# Mutating a nanobody against an Asp23/Gls24 family protein

The target is an Asp23/Gls24 family envelope stress response protein from Actinomycetes.

Target sequence: MTGNPEPAGFGELADRIAQAARDCSGVADLAAGPSGNAGTYLPGRIVRGVVLRDTEVEIHVVARYGPPLPEVAAQVQRAVAPLVPGGAVHVAIDDIVDDTVDDTVDDTATPEPSPRADPG

Starting nanobody, numbered sequentially along the chain: QVQLVETGGGLVQTGGSLRLSCKASGRTLGILAMGWFRQAPGKERDFVAKINWADGSATYADSVKGRFTISRDNASNMVYLLMNNLKPEDTAVYYCAASVTLSRRDYDPDTMDYWGQGTQVTVSS

Predicted starting complex, target first:
Amino acid sequence: MTGNPEPAGFGELADRIAQAARDCSGVADLAAGPSGNAGTYLPGRIVRGVVLRDTEVEIHVVARYGPPLPEVAAQVQRAVAPLVPGGAVHVAIDDIVDDTVDDTVDDTATPEPSPRADPG
Amino acid sequence: QVQLVETGGGLVQTGGSLRLSCKASGRTLGILAMGWFRQAPGKERDFVAKINWADGSATYADSVKGRFTISRDNASNMVYLLMNNLKPEDTAVYYCAASVTLSRRDYDPDTMDYWGQGTQVTVSS
Repeated sequence: MTGNPEPAGFGELADRIAQAARDCSGVADLAAGPSGNAGTYLPGRIVRGVVLRDTEVEIHVVARYGPPLPEVAAQVQRAVAPLVPGGAVHVAIDDIVDDTVDDTVDDTATPEPSPRADPG
Repeated sequence: QVQLVETGGGLVQTGGSLRLSCKASGRTLGILAMGWFRQAPGKERDFVAKINWADGSATYADSVKGRFTISRDNASNMVYLLMNNLKPEDTAVYYCAASVTLSRRDYDPDTMDYWGQGTQVTVSS
């Protein structure tokens, strides 16, 4: 009769979806969408790239160069579908990166200070 | 933000059958389980059946195993309870329930996050 605890809510769901997408071999990272603000906004944090709607989830990713993009999208859909079994999963590939050509030199010297000019 | 609406209740004779339906609407994206509980007058709300929304696996109260079947249609956000071989002790208000978390405590109504209004099932001799 007394009220139930607040449901775990969309924050926990968004976190699980984001992790499932990141774990896909064809995905380099989550992305912010065309407007730069795609995500689930929670108290004190954002789950970037995961947009939870009433009956569907929209997932924005950066794909790795190599696999055909429809295969990457299907990979993400397959990974996420069990987390939203009654919902539709829409995957948007915002960008492609080619990290197979990483030519980073093994540098033991002190790194240069990184630029900190954030536009926001 | 989730509404659950039960239909299909009514009066039936002992040995008869009914199928209850529950439609989930609103912000249903995060539903991971749906199920049925029942409450007879003067009694606590008792577990009947629950279905895992992802894989379709179901659990049942011992008193209804073999007689009741829970099923789902994910595309329409419907859950059903087919009740066969009804007995007078099945008489109760049947409530549809949904959860946005998975819990191993199937019998515990406190694990459910949303409830319907209930539908009366009356089984006469």

All structures and binding effects here are computed predictions, not measurements.

## Mutant 1: T101->P and R104->S

For the variant with T101->P and R104->S in CDR3, we'd expect stronger binding than for the starting nanobody. The start has no reliable predicted pose, whereas the mutant settles with P101 grazing G9 and F10 in a target helix. S104 makes no consistent contact. Proline restricts the backbone and may steady the loop, although removing the long, charged arginine could matter as much. Both mutations are carried forward.

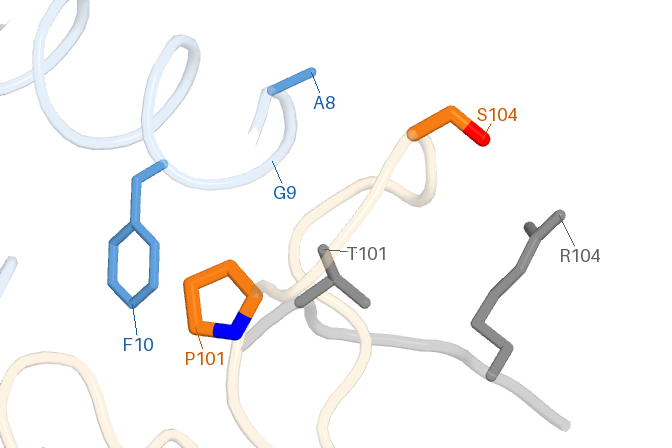
T101->P and R104->S near target A8, G9 and F10, with old side chains gray, new ones orange and target residues blue. Dashes in these pictures mark polar contacts in a single prediction; the description keeps to bonds found in a majority of the models.

## Mutant 2: L102->A and S103->A

The model suggests that L102->A and S103->A, also in CDR3, leave affinity about where it was. The backbone hydrogen bond to target G9 passes from residue 103 to residue 102. A103 rests against target P7, which L102 only brushed. P101 packs more closely on target G9, while the nanobody's Y107 leaves target R16. These gains and losses seem to cancel, and neither mutation is kept.

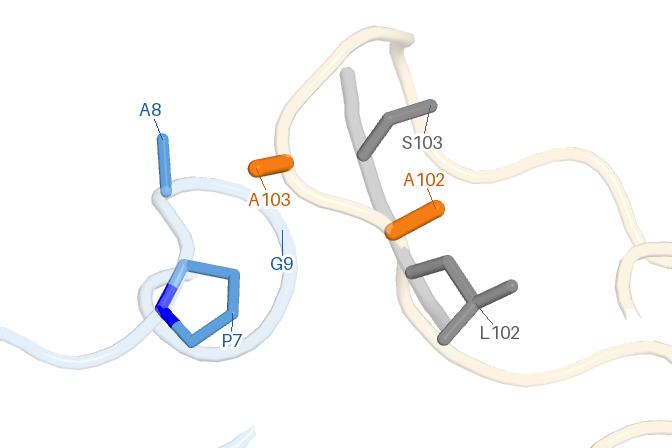
L102->A and S103->A beside target P7, A8 and G9.

## Mutant 3: R27->K and S103->G

With R27->K in CDR1 and S103->G in CDR3, binding is predicted to be much weaker than in the best design so far. R27 formed salt bridges with target E6 and D54 and packed against F10 and D54, while S103 made a backbone hydrogen bond to target G9. The mutant has no dependable pose. Lysine keeps the charge but lacks arginine's broad, flat guanidinium group, and glycine loosens a backbone. Either could be responsible, and both are dropped.

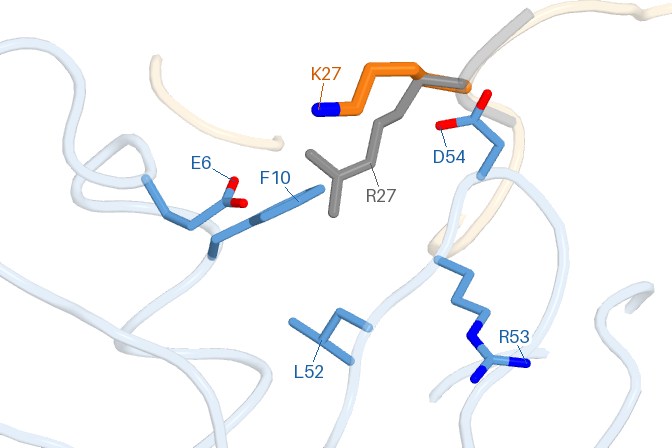
R27->K among target E6, F10, L52, R53 and D54.

## Mutant 4: G26->S and Y107->N

The pairing of G26->S in CDR1 with Y107->N in CDR3 is predicted to be strongly unfavorable. G26 lay lightly against the target loop at D54 and T55, and Y107 packed on target R16. Now the model cannot place the nanobody with confidence. Glycine may allow a backbone shape that serine resists, but the tyrosine ring disappears too, so the cause is unresolved. We keep mutant 1.

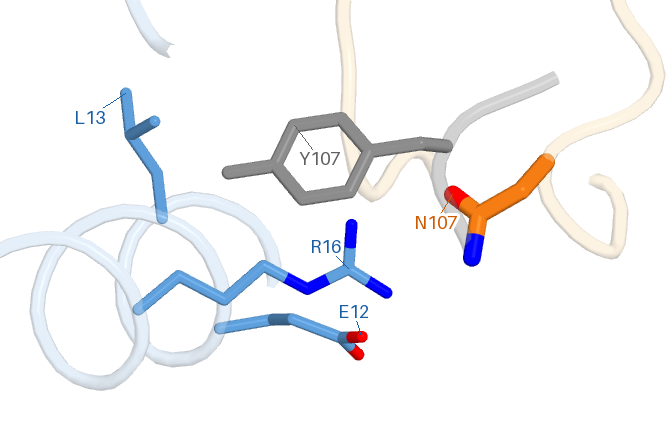
Y107->N laid onto the earlier design's pose, near target E12, L13 and R16.

## Mutant 5: R27->H and Y107->D

Incorporating R27->H and Y107->D is expected to reduce affinity sharply. No reliable pose remains. Histidine is shorter than arginine and mostly neutral, so it is a poor candidate for bridging target E6 and D54. Aspartate removes the ring that lay on target R16, although its charge could suit that arginine. Both mutants that replace R27 have lost the pose, which suggests that it matters without isolating it. This pair is discarded.

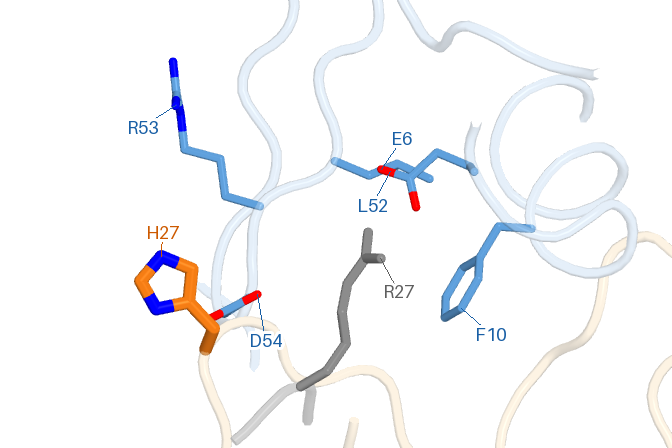
R27->H laid onto the earlier design's pose, among target E6, F10, L52, R53 and D54.

## Mutant 6: T28->N and G30->Y

For the variant with T28->N and G30->Y in CDR1, we'd expect far weaker binding than for the best design so far. T28 made a backbone hydrogen bond to target D54, and G30 just reached target L13. The mutant finds no convincing pose. Asparagine could in principle make the same backbone bond, but it prefers different conformations, and tyrosine may need more room than the glycine site offers. Neither is retained.

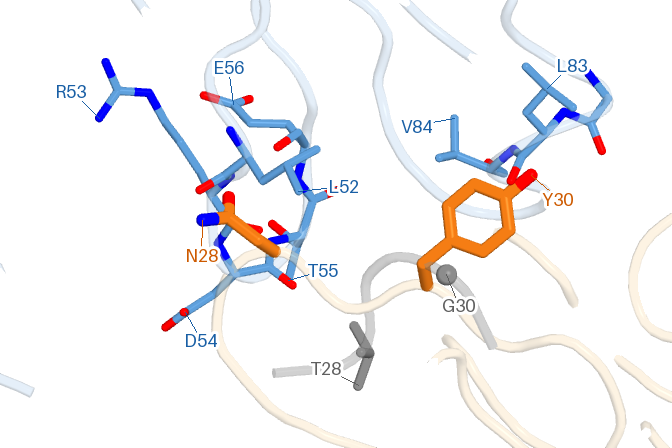
G30->Y and T28->N laid onto the earlier design's pose, near target L52 to E56 and P82 to V84.

## Mutant 7: L29->I and D108->N

The model suggests that L29->I in CDR1 and D108->N in CDR3 raise affinity. Like leucine, I29 makes a backbone hydrogen bond to target D54 and packs on T55, E56 and V84, but it trades packing on L52 for packing on D54. Isoleucine branches close to the backbone and favors an extended chain, which may suit this pairing.

Residue 108 has no lasting target contact in either form, though losing its negative charge could help near an acidic target. Elsewhere, P101 now packs on target G9 and Y107 on target E12. We cannot divide the credit, and both mutations are carried forward.

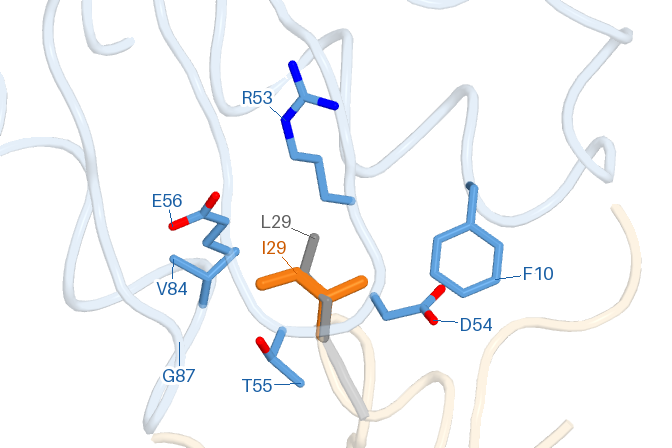
L29->I among target F10, R53 to E56, V84 and G87.

## Mutant 8: G26->F and S104->F

With G26->F and S104->F, binding is predicted to be much weaker than in the best design so far. G26 skimmed target D54 and T55, and S104 had come to skim target A8, G9 and E12. With phenylalanine at both sites, no trustworthy pose emerges. A large ring may crowd either approach or distort its own loop. Mutant 7 remains our reference.

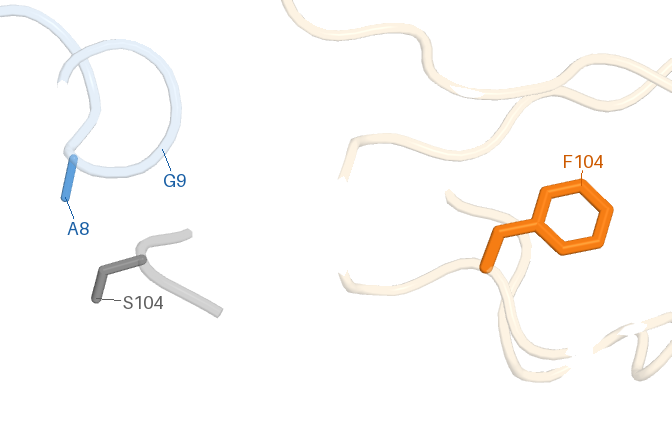
S104->F laid onto the earlier design's pose, beside target A8 and G9.

## Mutant 9: T28->P and G30->Q

Combining T28->P with G30->Q is predicted to be highly unfavorable. The nanobody again lacks a well-defined pose. Proline has no backbone NH and restricts the chain, so it could disrupt the pairing of residue 28 with target D54. Glutamine adds a long side chain where G30 lightly touched target F10 and L13. Both mutations are rejected.

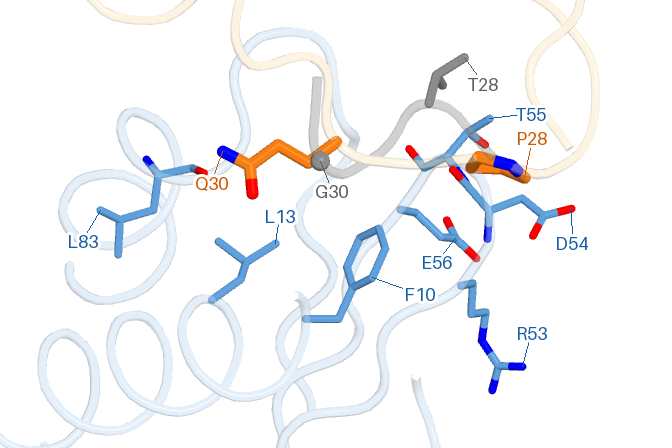
G30->Q and T28->P laid onto the earlier design's pose, near target F10, L13, R53 to E56 and L83.

## Mutant 10: G30->E and Y107->F

Incorporating G30->E and Y107->F is expected to lower affinity greatly. In the best design so far, Y107 packs on target E12, L13 and R16 and hydrogen bonds to the backbone of L13. Phenylalanine keeps the ring without its hydroxyl, while glutamate brings bulk and charge beside the hydrophobic target residues F10 and L13. The pose becomes uncertain, as with every replacement of G30, hinting that this position needs glycine. The pair is set aside.

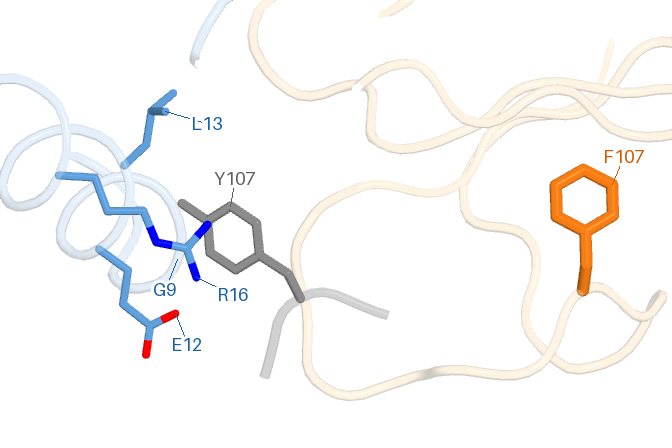
Y107->F laid onto the earlier design's pose, near target G9, E12, L13 and R16.

## Mutant 11: G26->S and Y107->W

For the variant with G26->S and Y107->W, we'd expect binding far below that of the best design so far. The model gives no secure pose. Tryptophan may fit poorly where tyrosine lay along target E12, L13 and R16. However, every mutant that replaces G26 has lost its pose, so the serine near target D54 and T55 is also suspect. We stay with mutant 7.

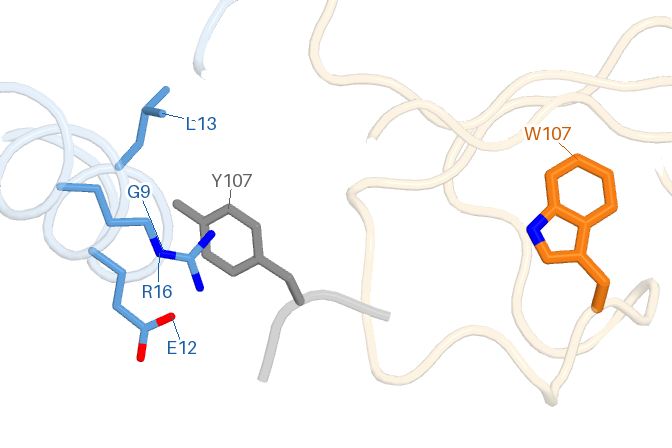
Y107->W laid onto the earlier design's pose, near target G9, E12, L13 and R16.

## Mutant 12: S103->T and Y107->D

The model suggests that S103->T and Y107->D increase affinity. D107 gives up the tyrosine's packing and hydrogen bond and has no stable target contact. T103 only brushes target G9, where serine brushed A8 and G9. Elsewhere, S104 gains a hydrogen bond to target E12, and R27 loses its salt bridge to target D54.

These contacts do not readily explain the gain, though CDR3 may sit better against the helix. The tyrosine is evidently dispensable here. Since Y107->D also appeared in mutant 5, suspicion there shifts toward R27->H, although the backgrounds differ. Both new mutations are carried forward.

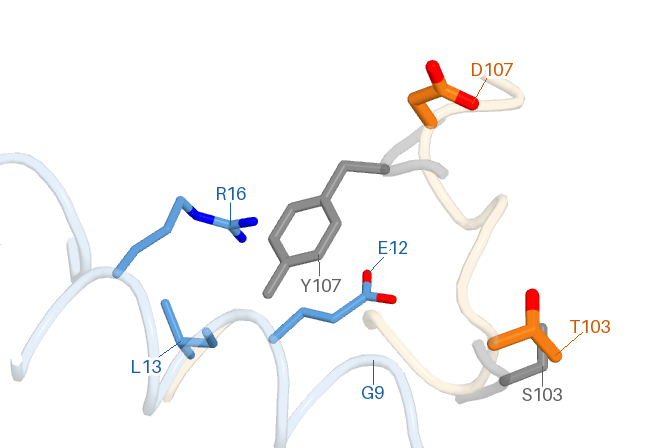
Y107->D and S103->T near target G9, E12, L13 and R16.

## Mutant 13: I29->L and P101->L

With I29->L and P101->L, binding is predicted to be much weaker than in the best design so far. L29 restores the earlier packing on target L52 in place of D54 and keeps its backbone hydrogen bond. L101 still packs on target G9 and F10, but lacks the backbone hydrogen bond that P101 had come to make with F10. S104 also loses its bond to target E12, and added packing of R27 on target F10 does not compensate.

Proline may hold CDR3 in position for these hydrogen bonds, though the reversal at 29 could contribute to the decline. Neither mutation is kept.

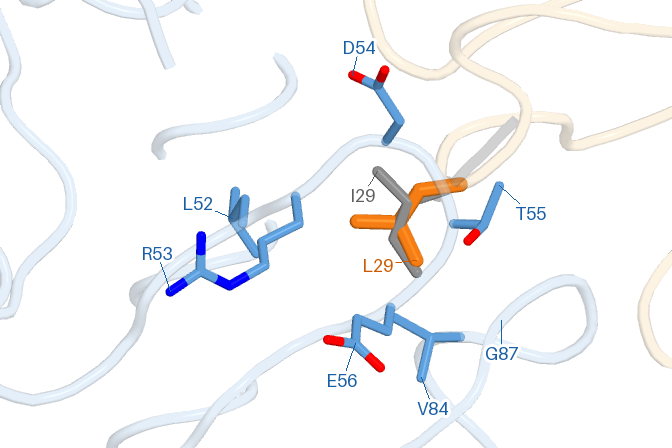
I29->L among target L52 to E56, V84 and G87.

## Mutant 14: I29->M and S104->N

Taken together, I29->M and S104->N are predicted to be very unfavorable. I29 fitted against target D54, T55, E56 and V84, and S104 hydrogen bonded to target E12, but the mutant has no reliable pose. Methionine is more flexible and lacks isoleucine's branch, while asparagine places its polar group farther out than serine does. Either could spoil a close fit, and we keep mutant 12.

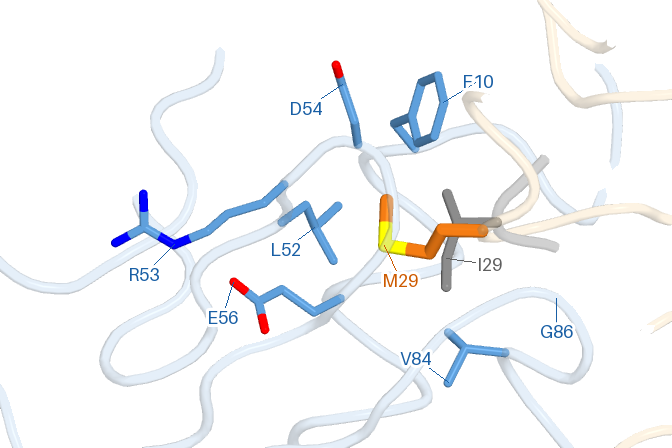
I29->M laid out with target F10, L52, R53, D54, E56, V84 and G86.

## Mutant 15: L102->Y and D106->S

Incorporating L102->Y and D106->S in CDR3 is expected to cut affinity substantially. L102 packed on target P7, whereas Y102 merely grazes target G9. Residue 106 has no persistent target contact before or after. R27 regains its salt bridge to target D54, but the hydrogen bonds from P101 to target F10 and from S104 to target E12 both vanish. The larger ring may displace CDR3, or D106 may have helped shape the loop. Both mutations are dropped.

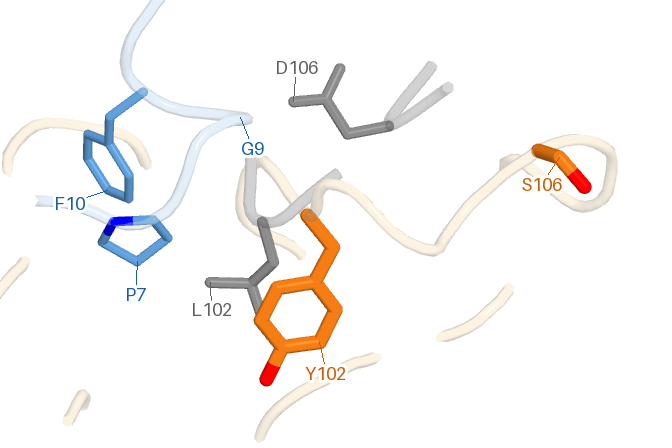
L102->Y and D106->S near target P7, G9 and F10.

## The resulting design

The best design overall is mutant 12, carrying L29->I, T101->P, S103->T, R104->S, Y107->D and D108->N. It has a confidently modelled interface and is predicted to bind far better than the start.

Final sequence: QVQLVETGGGLVQTGGSLRLSCKASGRTIGILAMGWFRQAPGKERDFVAKINWADGSATYADSVKGRFTISRDNASNMVYLLMNNLKPEDTAVYYCAASVPLTSRDDNPDTMDYWGQGTQVTVSS

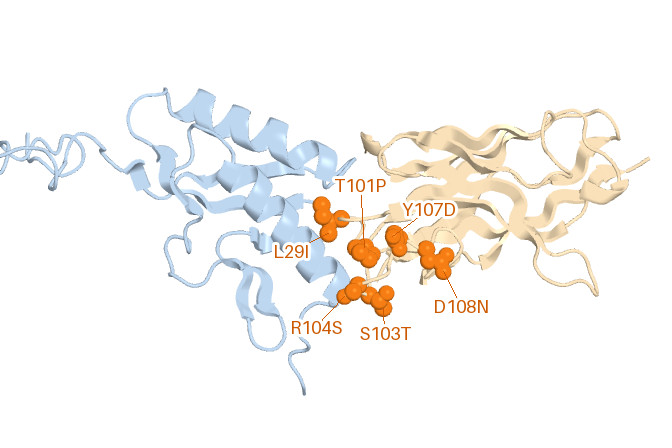
The whole final complex, with the target pale blue, the nanobody pale orange and side chains that differ from the start as orange spheres.

## What this target wants from a binder

The predictions favor a CDR1 that pairs its backbone with target D54 through T28 and I29. At 29 they favor a branched hydrophobic side chain, with isoleucine packing on target D54, T55, E56 and V84. At 27 they favor arginine, which forms a salt bridge with target E6, hydrogen bonds to the backbone of L52 and packs on D54. The nanobody's W53 in CDR2 and N74 in the framework pack on target P85, but neither was varied.

In CDR3, the predictions favor proline at 101, packing on target G9 and F10 and making a backbone hydrogen bond to F10. They also favor a modest aliphatic side chain at 102 near target P7, and a small hydroxyl side chain at 104 for target E12. Position 107 need not be aromatic.

The predictions argue against replacing G26, R27, T28 or G30, putting leucine at 101, or placing large rings at 102 and 104. Because every mutant changes two residues, these preferences are inferences from pairs.